Nanobody design against a DUF3969 family protein

The target was a DUF3969 family protein from Marininema halotolerans, or possibly one domain of it.

Target sequence: MKIEVNKKVEMEQLSLVICIGLLQAFKEGALTLEEIEQYFFSPYTAKKLEQIGLDKKITDIVWMGCELEDIASLIPGELNNEISSLINVSLKEIDKIKNKQLPDKLLR

Starting nanobody (VHH) sequence: DVQLVESGGGLVQPGGSLRLSCAASESIFKYNAMAWYRQGPGEQRELVAVILLSGSTYYADSVKGRFTISRDNAKNMVYLLMSNLRPEDTAVYYCNRGNHEPWGQGTQVTVSS

Co-folded model of the target and the binder:
Amino acid sequence: MKIEVNKKVEMEQLSLVICIGLLQAFKEGALTLEEIEQYFFSPYTAKKLEQIGLDKKITDIVWMGCELEDIASLIPGELNNEISSLINVSLKEIDKIKNKQLPDKLLR
Amino acid sequence: DVQLVESGGGLVQPGGSLRLSCAASESIFKYNAMAWYRQGPGEQRELVAVILLSGSTYYADSVKGRFTISRDNAKNMVYLLMSNLRPEDTAVYYCNRGNHEPWGQGTQVTVSS
């Protein structure tokens, strides 16, 4: 399966949707921390999105997701609150995206 | 390599205040949660405070309301403002990026009358 996104605004929307989906799945125990890191929350992903030129607010969300391992280790009682906060920030960034054209189909 | 330098420790009377500083290399500081730890004589190193990239802060119960962690991203600096110090706060204080190597030499805080 290949997913293709060519417009910057669609890359930003999709990145935020991926963040929200992974964070919610992690919060509910459907995915492990290692799995969401492998999928998206890694320095590799954050740097790739920066190289593409995505808005800093979005790449910062990916970097904050990379902190979840430290949060789980150091302050585990705050993990759920920090996951929820990151989901909320991601939702707010989606609301700010003003592109009103329908996105292209993702599968190729 | 020495990539963390703690400073600002010293001898202070109970009830006094100190401000600790930590100079970190960009590679340690940038994109990482930063924390202060302390280790008293014959004790294990314990977490004192955490500051995240978002600016969110968390504190050990023993220091809540007395200590304030902050960071200056432009200078790659982390601070710990300690107020209303008690003798049990006596320790070597270390900053770190979430309990990872390397560790600095630390800075000694001694609270004594």
């Amino acid at each position: 399966m290949k997913i293709e996104v060519n417009k910057k605004v669609e890359m930003e929307q999709l990145s935020l949707v991926i963040c929200i989906g992974l964070l919610q799945a992690f919060k509910e125990g459907a995915l492990t921390l290692e799995e969401i890191e492998q999928y998206f929350f890694s320095p590799y992903t954050a740097k790739k999105l920066e190289q593409i030129g995505l808005d800093k607010k979005i790449t910062d969300i990916v970097w904050m997701g990379c902190e979840l391992e430290d949060i789980a280790s150091l302050i585990p009682g705050e993990l759920n609150n920090e996951i929820s906060s990151l989901i909320n920030v991601s939702l707010k960034e989606i609301d700010k995206i003003k592109n009103k054209q329908l996105p292209d189909k993702l599968l190729r | 390599d020495v990539q963390l330098v703690e400073s600002g420790g010293g001898l202070v009377q109970p009830g006094g205040s100190l401000r600790l500083s930590c100079a970190a290399s960009e590679s340690i500081f940038k994109y990482n949660a930063m924390a202060w730890y302390r280790q008293g004589p014959g004790e294990q190193r314990e977490l004192v405070a955490v500051i995240l990239l978002s600016g969110s802060t968390y504190y050990a119960d023993s220091v809540k309301g007395r200590f304030t962690i902050s960071r200056d991203n432009a200078k790659n600096m982390v601070y710990l403002l300690m107020s209303n110090l008690r003798p049990e706060d006596t320790a070597v204080y270390y900053c770190n990026r979430g309990n990872h190597e390397p560790w600095g030499q630390g800075t000694q805080v001694t609270v004594s009358s």

The site was mostly helical. It combined the target's hydrophobic Trp63, Met64, Ile71, Leu74 and Ile75 with the acidic Asp60, Glu67, Asp70, Glu78 and Glu82, along with Cys66 and Ser85. The starting binder met it mainly through its CDR1 and CDR2 loops. Nanobody residues are numbered sequentially along the chain, not by an antibody scheme. All structures and effects described here came from computer predictions of the interface, not from measurements.

1. The first mutation was V50L in CDR2, where the binder's Val50 only grazed the target's Ile75. It was predicted to be advantageous, and this became the best design so far. Leu50 packed against Ile75, and the binder's Ala33 gained contact with the target's Glu67, although framework Leu47 left the target's Leu74. Leucine reaches farther than valine, which probably let it cover hydrophobic surface that had been just out of range.

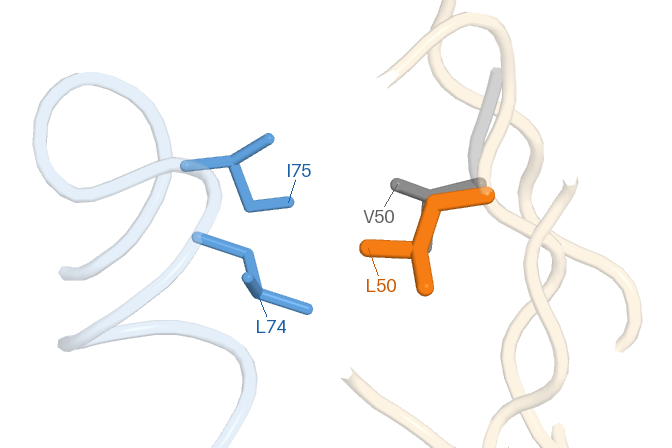
V50L is shown near the target's Leu74 and Ile75, with the old side chain in gray, the new one in orange and target residues in blue. The close-ups each come from a single predicted structure, whose polar contacts are dashed; the text goes by what most predictions agree on, which may be fewer bonds.

2. L53E replaced a CDR2 leucine that lay against the target's Trp63, Met64 and Glu67 and hydrogen-bonded to Glu67 through its backbone. The result was a large predicted loss. The variant could not be placed on the target with confidence, so its contacts were unknown. A likely cause was the exchange of a hydrophobic side chain for a negative one beside a nonpolar patch and an acidic residue.

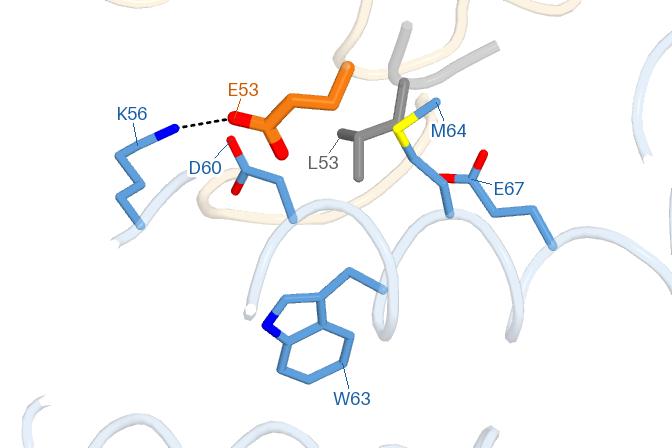
L53E is shown with the target's Asp60, Trp63, Met64 and Glu67.

3. Y58R+N99G changed two loops. In CDR2, Tyr58 packed against the target's Ile75, Glu78 and Glu82 and hydrogen-bonded to Glu82, while Asn99 in CDR3 just brushed Leu74. The pair was predicted to be highly deleterious. Arg58 stayed on Ile75 and formed a salt bridge with Glu78 but lost Glu82, and Gly99 made no lasting contact. The binder's Tyr31 and Ala33 found new partners, while its Leu52 left Glu82 and its His100 lost a hydrogen bond to Asp70. The salt bridge may have been a poor substitute for the tyrosine's broad contact, though the glycine could also have contributed.

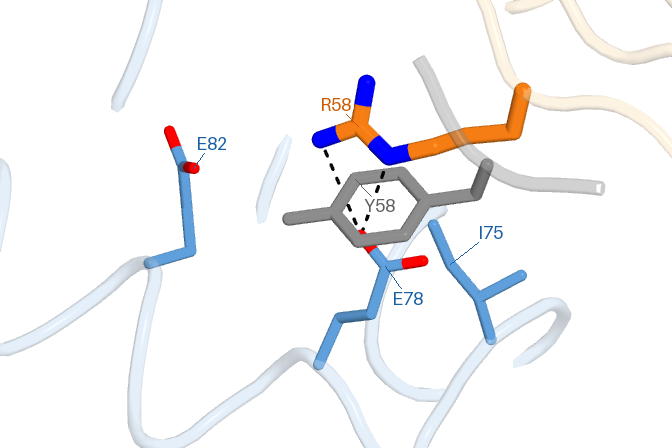
Y58R is shown with the target's Ile75, Glu78 and Glu82.

4. N32Y+A33L enlarged neighboring CDR1 residues. Asn32 had only a marginal contact with the target's Glu67, and Ala33 packed against it. Together the mutations were expected to enhance affinity, and both were carried forward. Leu33 packed against Glu67 and Asp70 and made a backbone hydrogen bond to Glu67, whereas Tyr32 still only skimmed Glu67. The binder's Leu50 also reached the target's Leu74, and its His100 packed against Asp70. The interface seemed better filled, but neither mutation was tested alone.

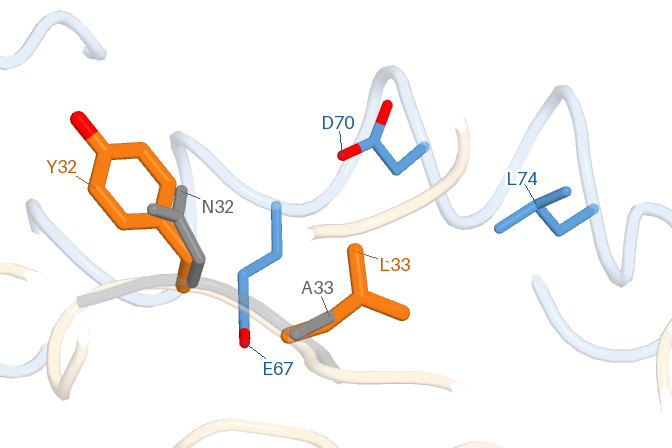
N32Y+A33L is shown with the target's Glu67, Asp70 and Leu74.

5. Y58E returned to the tyrosine that spanned the target's Ile75, Glu78 and Glu82. This design was predicted to be severely damaging. Glu58 still touched Ile75 and Glu78, but brought its negative charge close to that of Glu78, and both it and the binder's Leu52 lost Glu82. Repulsion probably added to the cost. Since the arginine variant had lost the same Glu82 contacts, the tyrosine's ring and hydroxyl appeared to matter more than either charge.

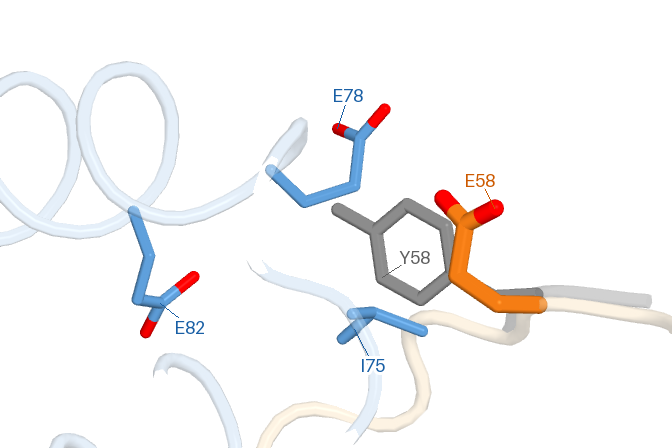
Y58E is shown with the target's Ile75, Glu78 and Glu82.

6. L33W+S54N altered Leu33, which sat on the target's Glu67 and Asp70, and CDR2's Ser54, which rested against Met64. Affinity was expected to fall sharply. No reliable binding arrangement emerged. Both replacements were larger than the originals, so crowding was plausible, but it could not be traced to either one.

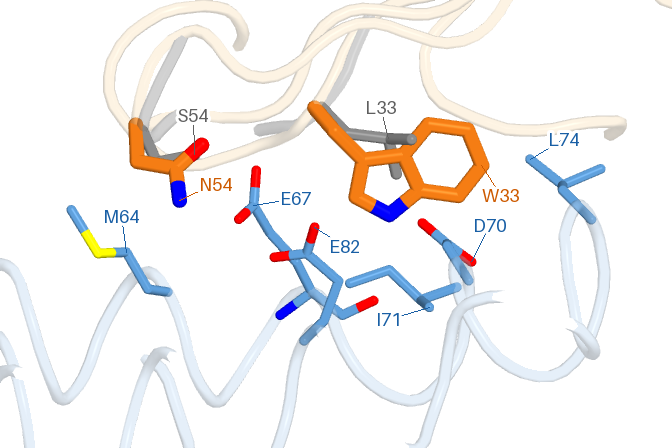
L33W+S54N is laid onto the earlier design's pose, with the target's Met64, Glu67, Asp70, Ile71, Leu74 and Glu82.

7. L53G+S54N changed adjacent CDR2 residues: Leu53, lying on the target's Trp63 and Met64, and Ser54, also touching Met64. A large loss was predicted. Gly53 kept the backbone hydrogen bond to Glu67 but had no side chain to pack, and Asn54 left Met64 for a faint contact with Glu82. The binder's Leu33 traded packing on Glu67 for Leu74, and its His100 stopped packing against Asp70. Uncovering the Trp63 and Met64 patch probably explained part of the effect.

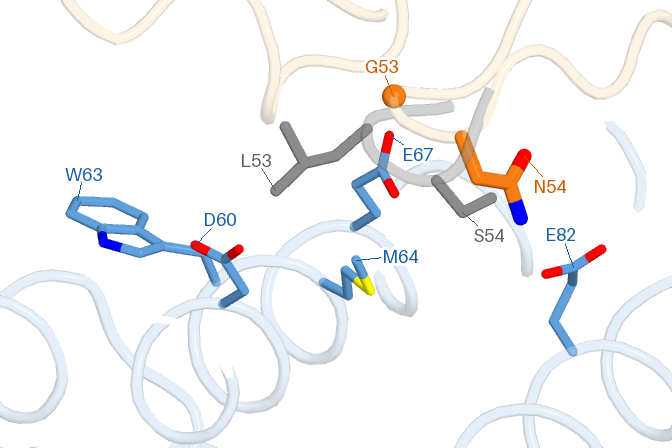
L53G+S54N is shown with the target's Trp63, Met64, Glu67 and Glu82.

8. L33R put a positive charge in place of the leucine that packed against the target's Glu67 and Asp70. It was predicted to be strongly deleterious. Arg33 kept those contacts and the backbone hydrogen bond, and even added a salt bridge to Asp70, while the binder's Leu50 lost the target's Leu74. The contacts alone hardly explained so large an effect. Possibly the long, charged side chain fitted poorly, or shedding its surrounding water cost more than the salt bridge repaid.

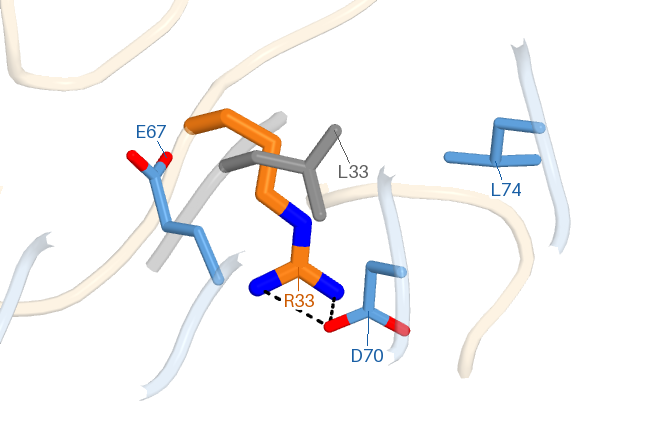
L33R is shown with the target's Glu67, Asp70 and Leu74.

9. S54T added a methyl group to the serine touching the target's Met64. The mutation was expected to reduce affinity greatly. Thr54 still touched Met64, and the binder's Leu53 gained packing against Glu67, but its Leu33 stopped packing against Glu67 and its His100 against Asp70. These more distant changes suggested that extra bulk at position 54 disturbed the seating of the other loops.

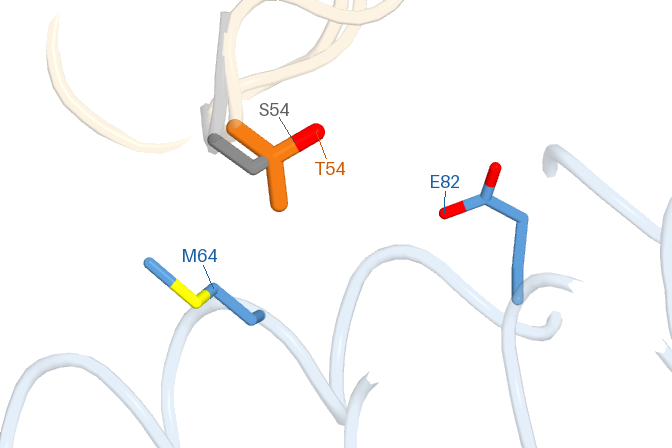
S54T is shown with the target's Met64 and Glu82.

10. S56R+H100S changed Ser56 in CDR2, which scarcely reached the target's Glu82, and His100 in CDR3, which packed against and hydrogen-bonded to Asp70. The combination was predicted to be neutral, and the best design so far remained that of design 4. Arg56 packed against Glu82, formed a salt bridge with it and hydrogen-bonded to the target's Ser85. Ser100 made no persistent contact, and the binder's Leu33 lost its packing on Glu67. Gains and losses may have canceled, or each may have been small.

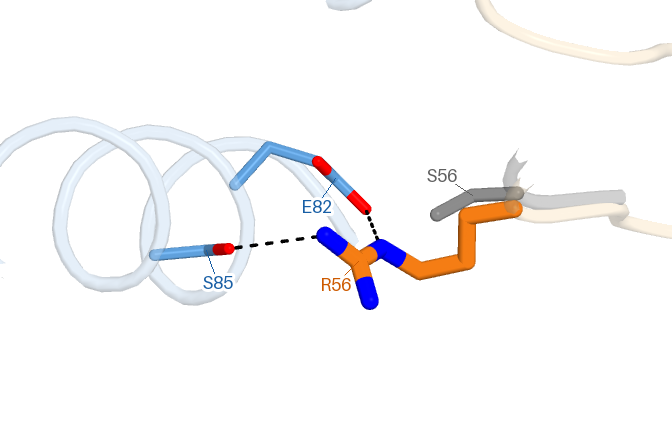
S56R is shown with the target's Glu82 and Ser85.

11. S56R+E101D paired the same replacement of Ser56, at the fringe of the target's Glu82, with a change to CDR3's Glu101, which had no stable target contact. This was predicted to be tolerated, with essentially no change, and it was not carried forward. Arg56 again engaged Glu82 and Ser85, while Asp101 stayed off the target. Unless the aspartate carried a hidden cost, the arginine's new bonds were worth little here, as often happens where water competes for charged groups.

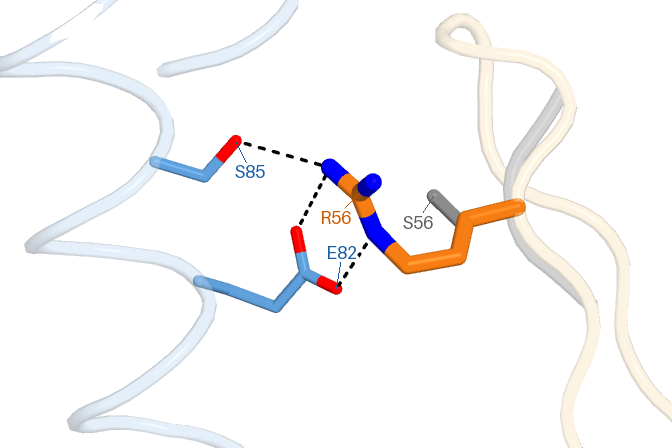
S56R is shown beside the target's Glu82 and Ser85.

12. S54I placed a hydrophobic side chain where serine met the target's Met64. The prediction was for a heavy loss. Ile54 touched Met64, but the binder's Leu33 and His100 lost their packing against Glu67 and Asp70, respectively, just as with threonine. Both threonine and isoleucine branch close to the backbone, so the position probably lacked room for that shape, whatever its polarity.

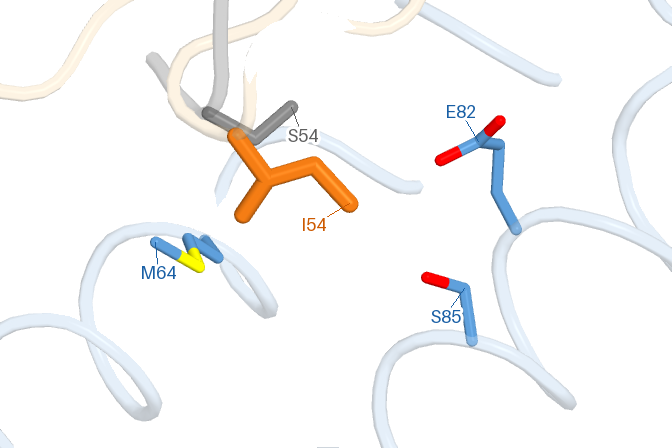
S54I is shown with the target's Met64, Glu82 and Ser85.

13. Y31L+S56R changed CDR1's Tyr31, which packed against the target's Trp63, together with Ser56, which lightly touched Glu82. The pair was predicted to be beneficial and became the best design so far. Leu31 kept the Trp63 contact, Arg56 made its salt bridge to Glu82 and hydrogen bond to Ser85, and the binder's Ser54 left Met64. The two earlier Arg56 designs had been neutral, hinting that leucine fitted Trp63 better than tyrosine did. Y31L was never tested alone, however, so the gain belonged to the pair.

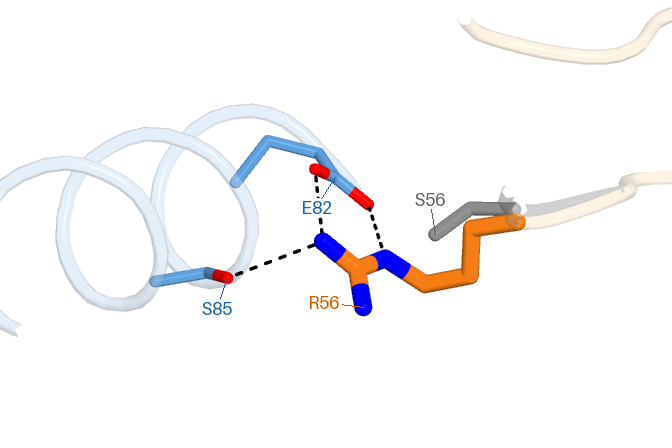
S56R is shown next to the target's Glu82 and Ser85.

14. L33P+L53S replaced two leucines whose backbones hydrogen-bonded to the target's Glu67. Leu33 also packed against Glu67, and Leu53 against Trp63 and Met64. The design was predicted to be very damaging. Pro33, which has no backbone NH to donate, lost its bond and touched only Asp70. Ser53 hydrogen-bonded to Glu67, as did the backbone of Ser54, but the hydrophobic packing was gone. The binder's Tyr32, which in the best design so far lay against the target's Cys66 and Glu67, lost both. The new polar bonds apparently could not make up for disruption in two loops.

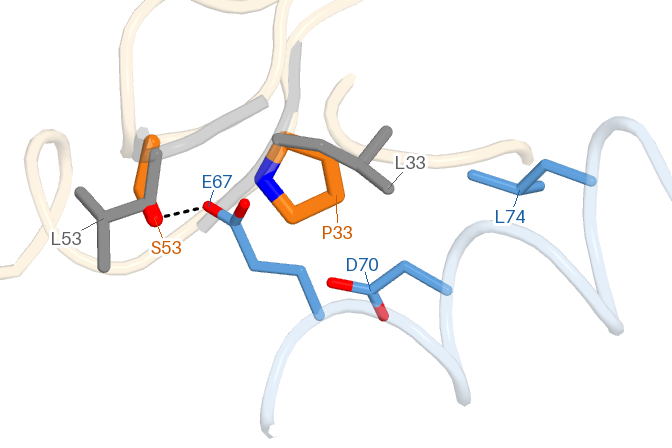
L33P+L53S is shown with the target's Glu67, Asp70 and Leu74, with the old binder laid onto the new pose.

15. L53G, this time alone, removed the side chain covering the target's Trp63 and Met64. It was expected to reduce affinity. Gly53 preserved the backbone hydrogen bond to Glu67, while the binder's Leu31 gained the target's Asp60 and its Tyr32 stopped packing against Asp70. Because the backbone bond survived, the leucine side chain itself seemed to be what was missed. The predicted loss was milder than in design 7, which had also carried S54N and had a different parent.

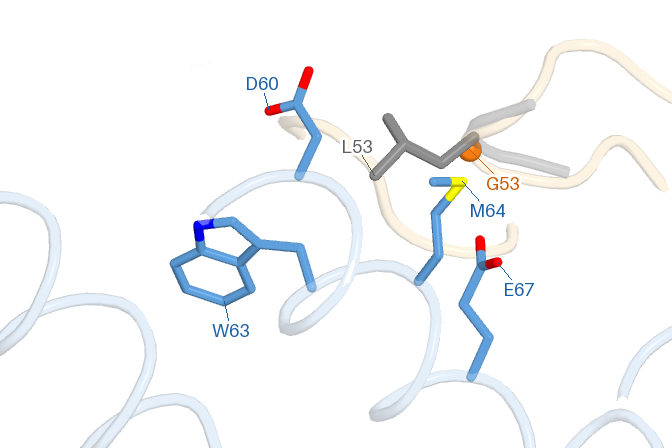
L53G is shown with the target's Asp60, Trp63, Met64 and Glu67.

16. L31F+L52E changed Leu31, on the target's Trp63, and CDR2's Leu52, which packed against Glu67, Ile71 and Glu82. A substantial loss of affinity was predicted. Phe31 retained Trp63, but Glu52 lost the packing and sat near the like charges of Glu67 and Glu82. The binder's Tyr32 also lost Cys66 and Glu67. Repulsion and the uncovering of Ile71 were the likeliest causes, although the phenylalanine's share was unknown.

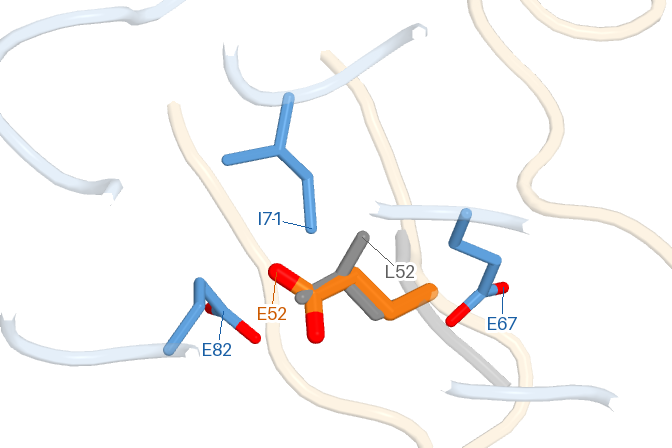
L52E is shown with the target's Glu67, Ile71 and Glu82.

17. L33R+H100Y replaced Leu33, which packed against and hydrogen-bonded to the target's Glu67, and His100, which did the same with Asp70. The mutations were predicted to be severely deleterious. The binder shifted on the target: Arg33 left Glu67 to touch Leu74 and form a salt bridge with Asp70, and Tyr100 found no steady partner. The binder's Leu31 lost Trp63 and its Tyr32 lost Cys66. Arginine at position 33 had already given a large predicted loss by itself, so it was probably a major cause.

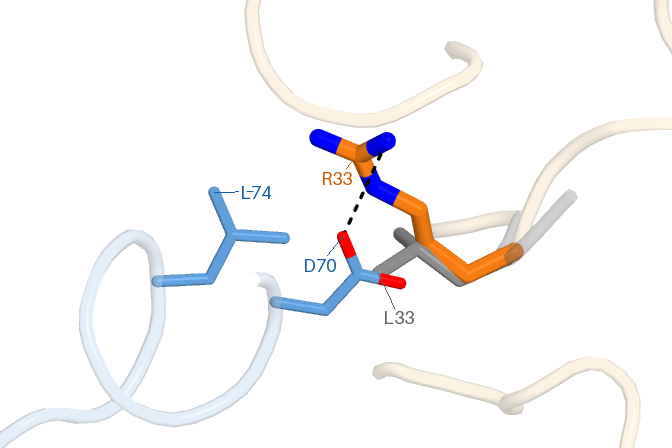
L33R is shown with the target's Asp70 and Leu74, with the old binder laid onto the new pose.

The best design overall was design 13, carrying Y31L+N32Y+A33L+V50L+S56R. It was predicted to be a large gain over the start, and its interface was modelled with confidence.

Final sequence: DVQLVESGGGLVQPGGSLRLSCAASESIFKLYLMAWYRQGPGEQRELVALILLSGRTYYADSVKGRFTISRDNAKNMVYLLMSNLRPEDTAVYYCNRGNHEPWGQGTQVTVSS

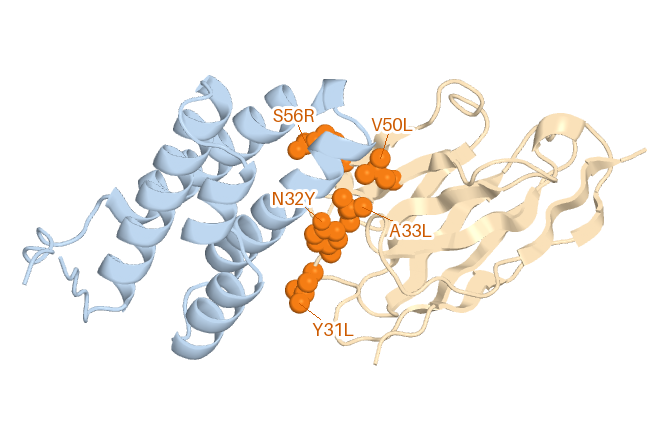
The whole final complex is shown with the target in pale blue, the binder in pale orange and the side chains that differ from the start as orange spheres.

Against this target, the predictions favored close hydrophobic packing supported by well-placed hydrogen bonds. The binder's Leu31 and Leu53 covered the target's Trp63, with Leu53 also reaching Met64, while Leu52 covered Ile71 and Leu50 met Ile75. The backbones of Leu33 and Leu53 hydrogen-bonded to the target's Glu67. Tyrosine suited binder position 58, where it spanned Ile75, Glu78 and Glu82, and the final Tyr32 packed along Cys66, Glu67 and Asp70, hydrogen-bonding to Asp70 and the Cys66 backbone. Position 54 did best with a small serine. The binder's Arg56 was accommodated beside Glu82 and Ser85 without a clear benefit of its own, and its His100 contact with Asp70 appeared dispensable when Arg56 was present.

The predictions disfavored glutamate at binder positions 53 and 58, and probably 52, as well as removal of the Leu53 side chain and branched residues at 54. Designs with tryptophan or proline at 33 also fared badly, though each had a second mutation. Although the site was acidic, every design with arginine at 33 or 58 gave a large predicted loss, so the predictions favored keeping a well-packed leucine or tyrosine there over trading it for a salt bridge.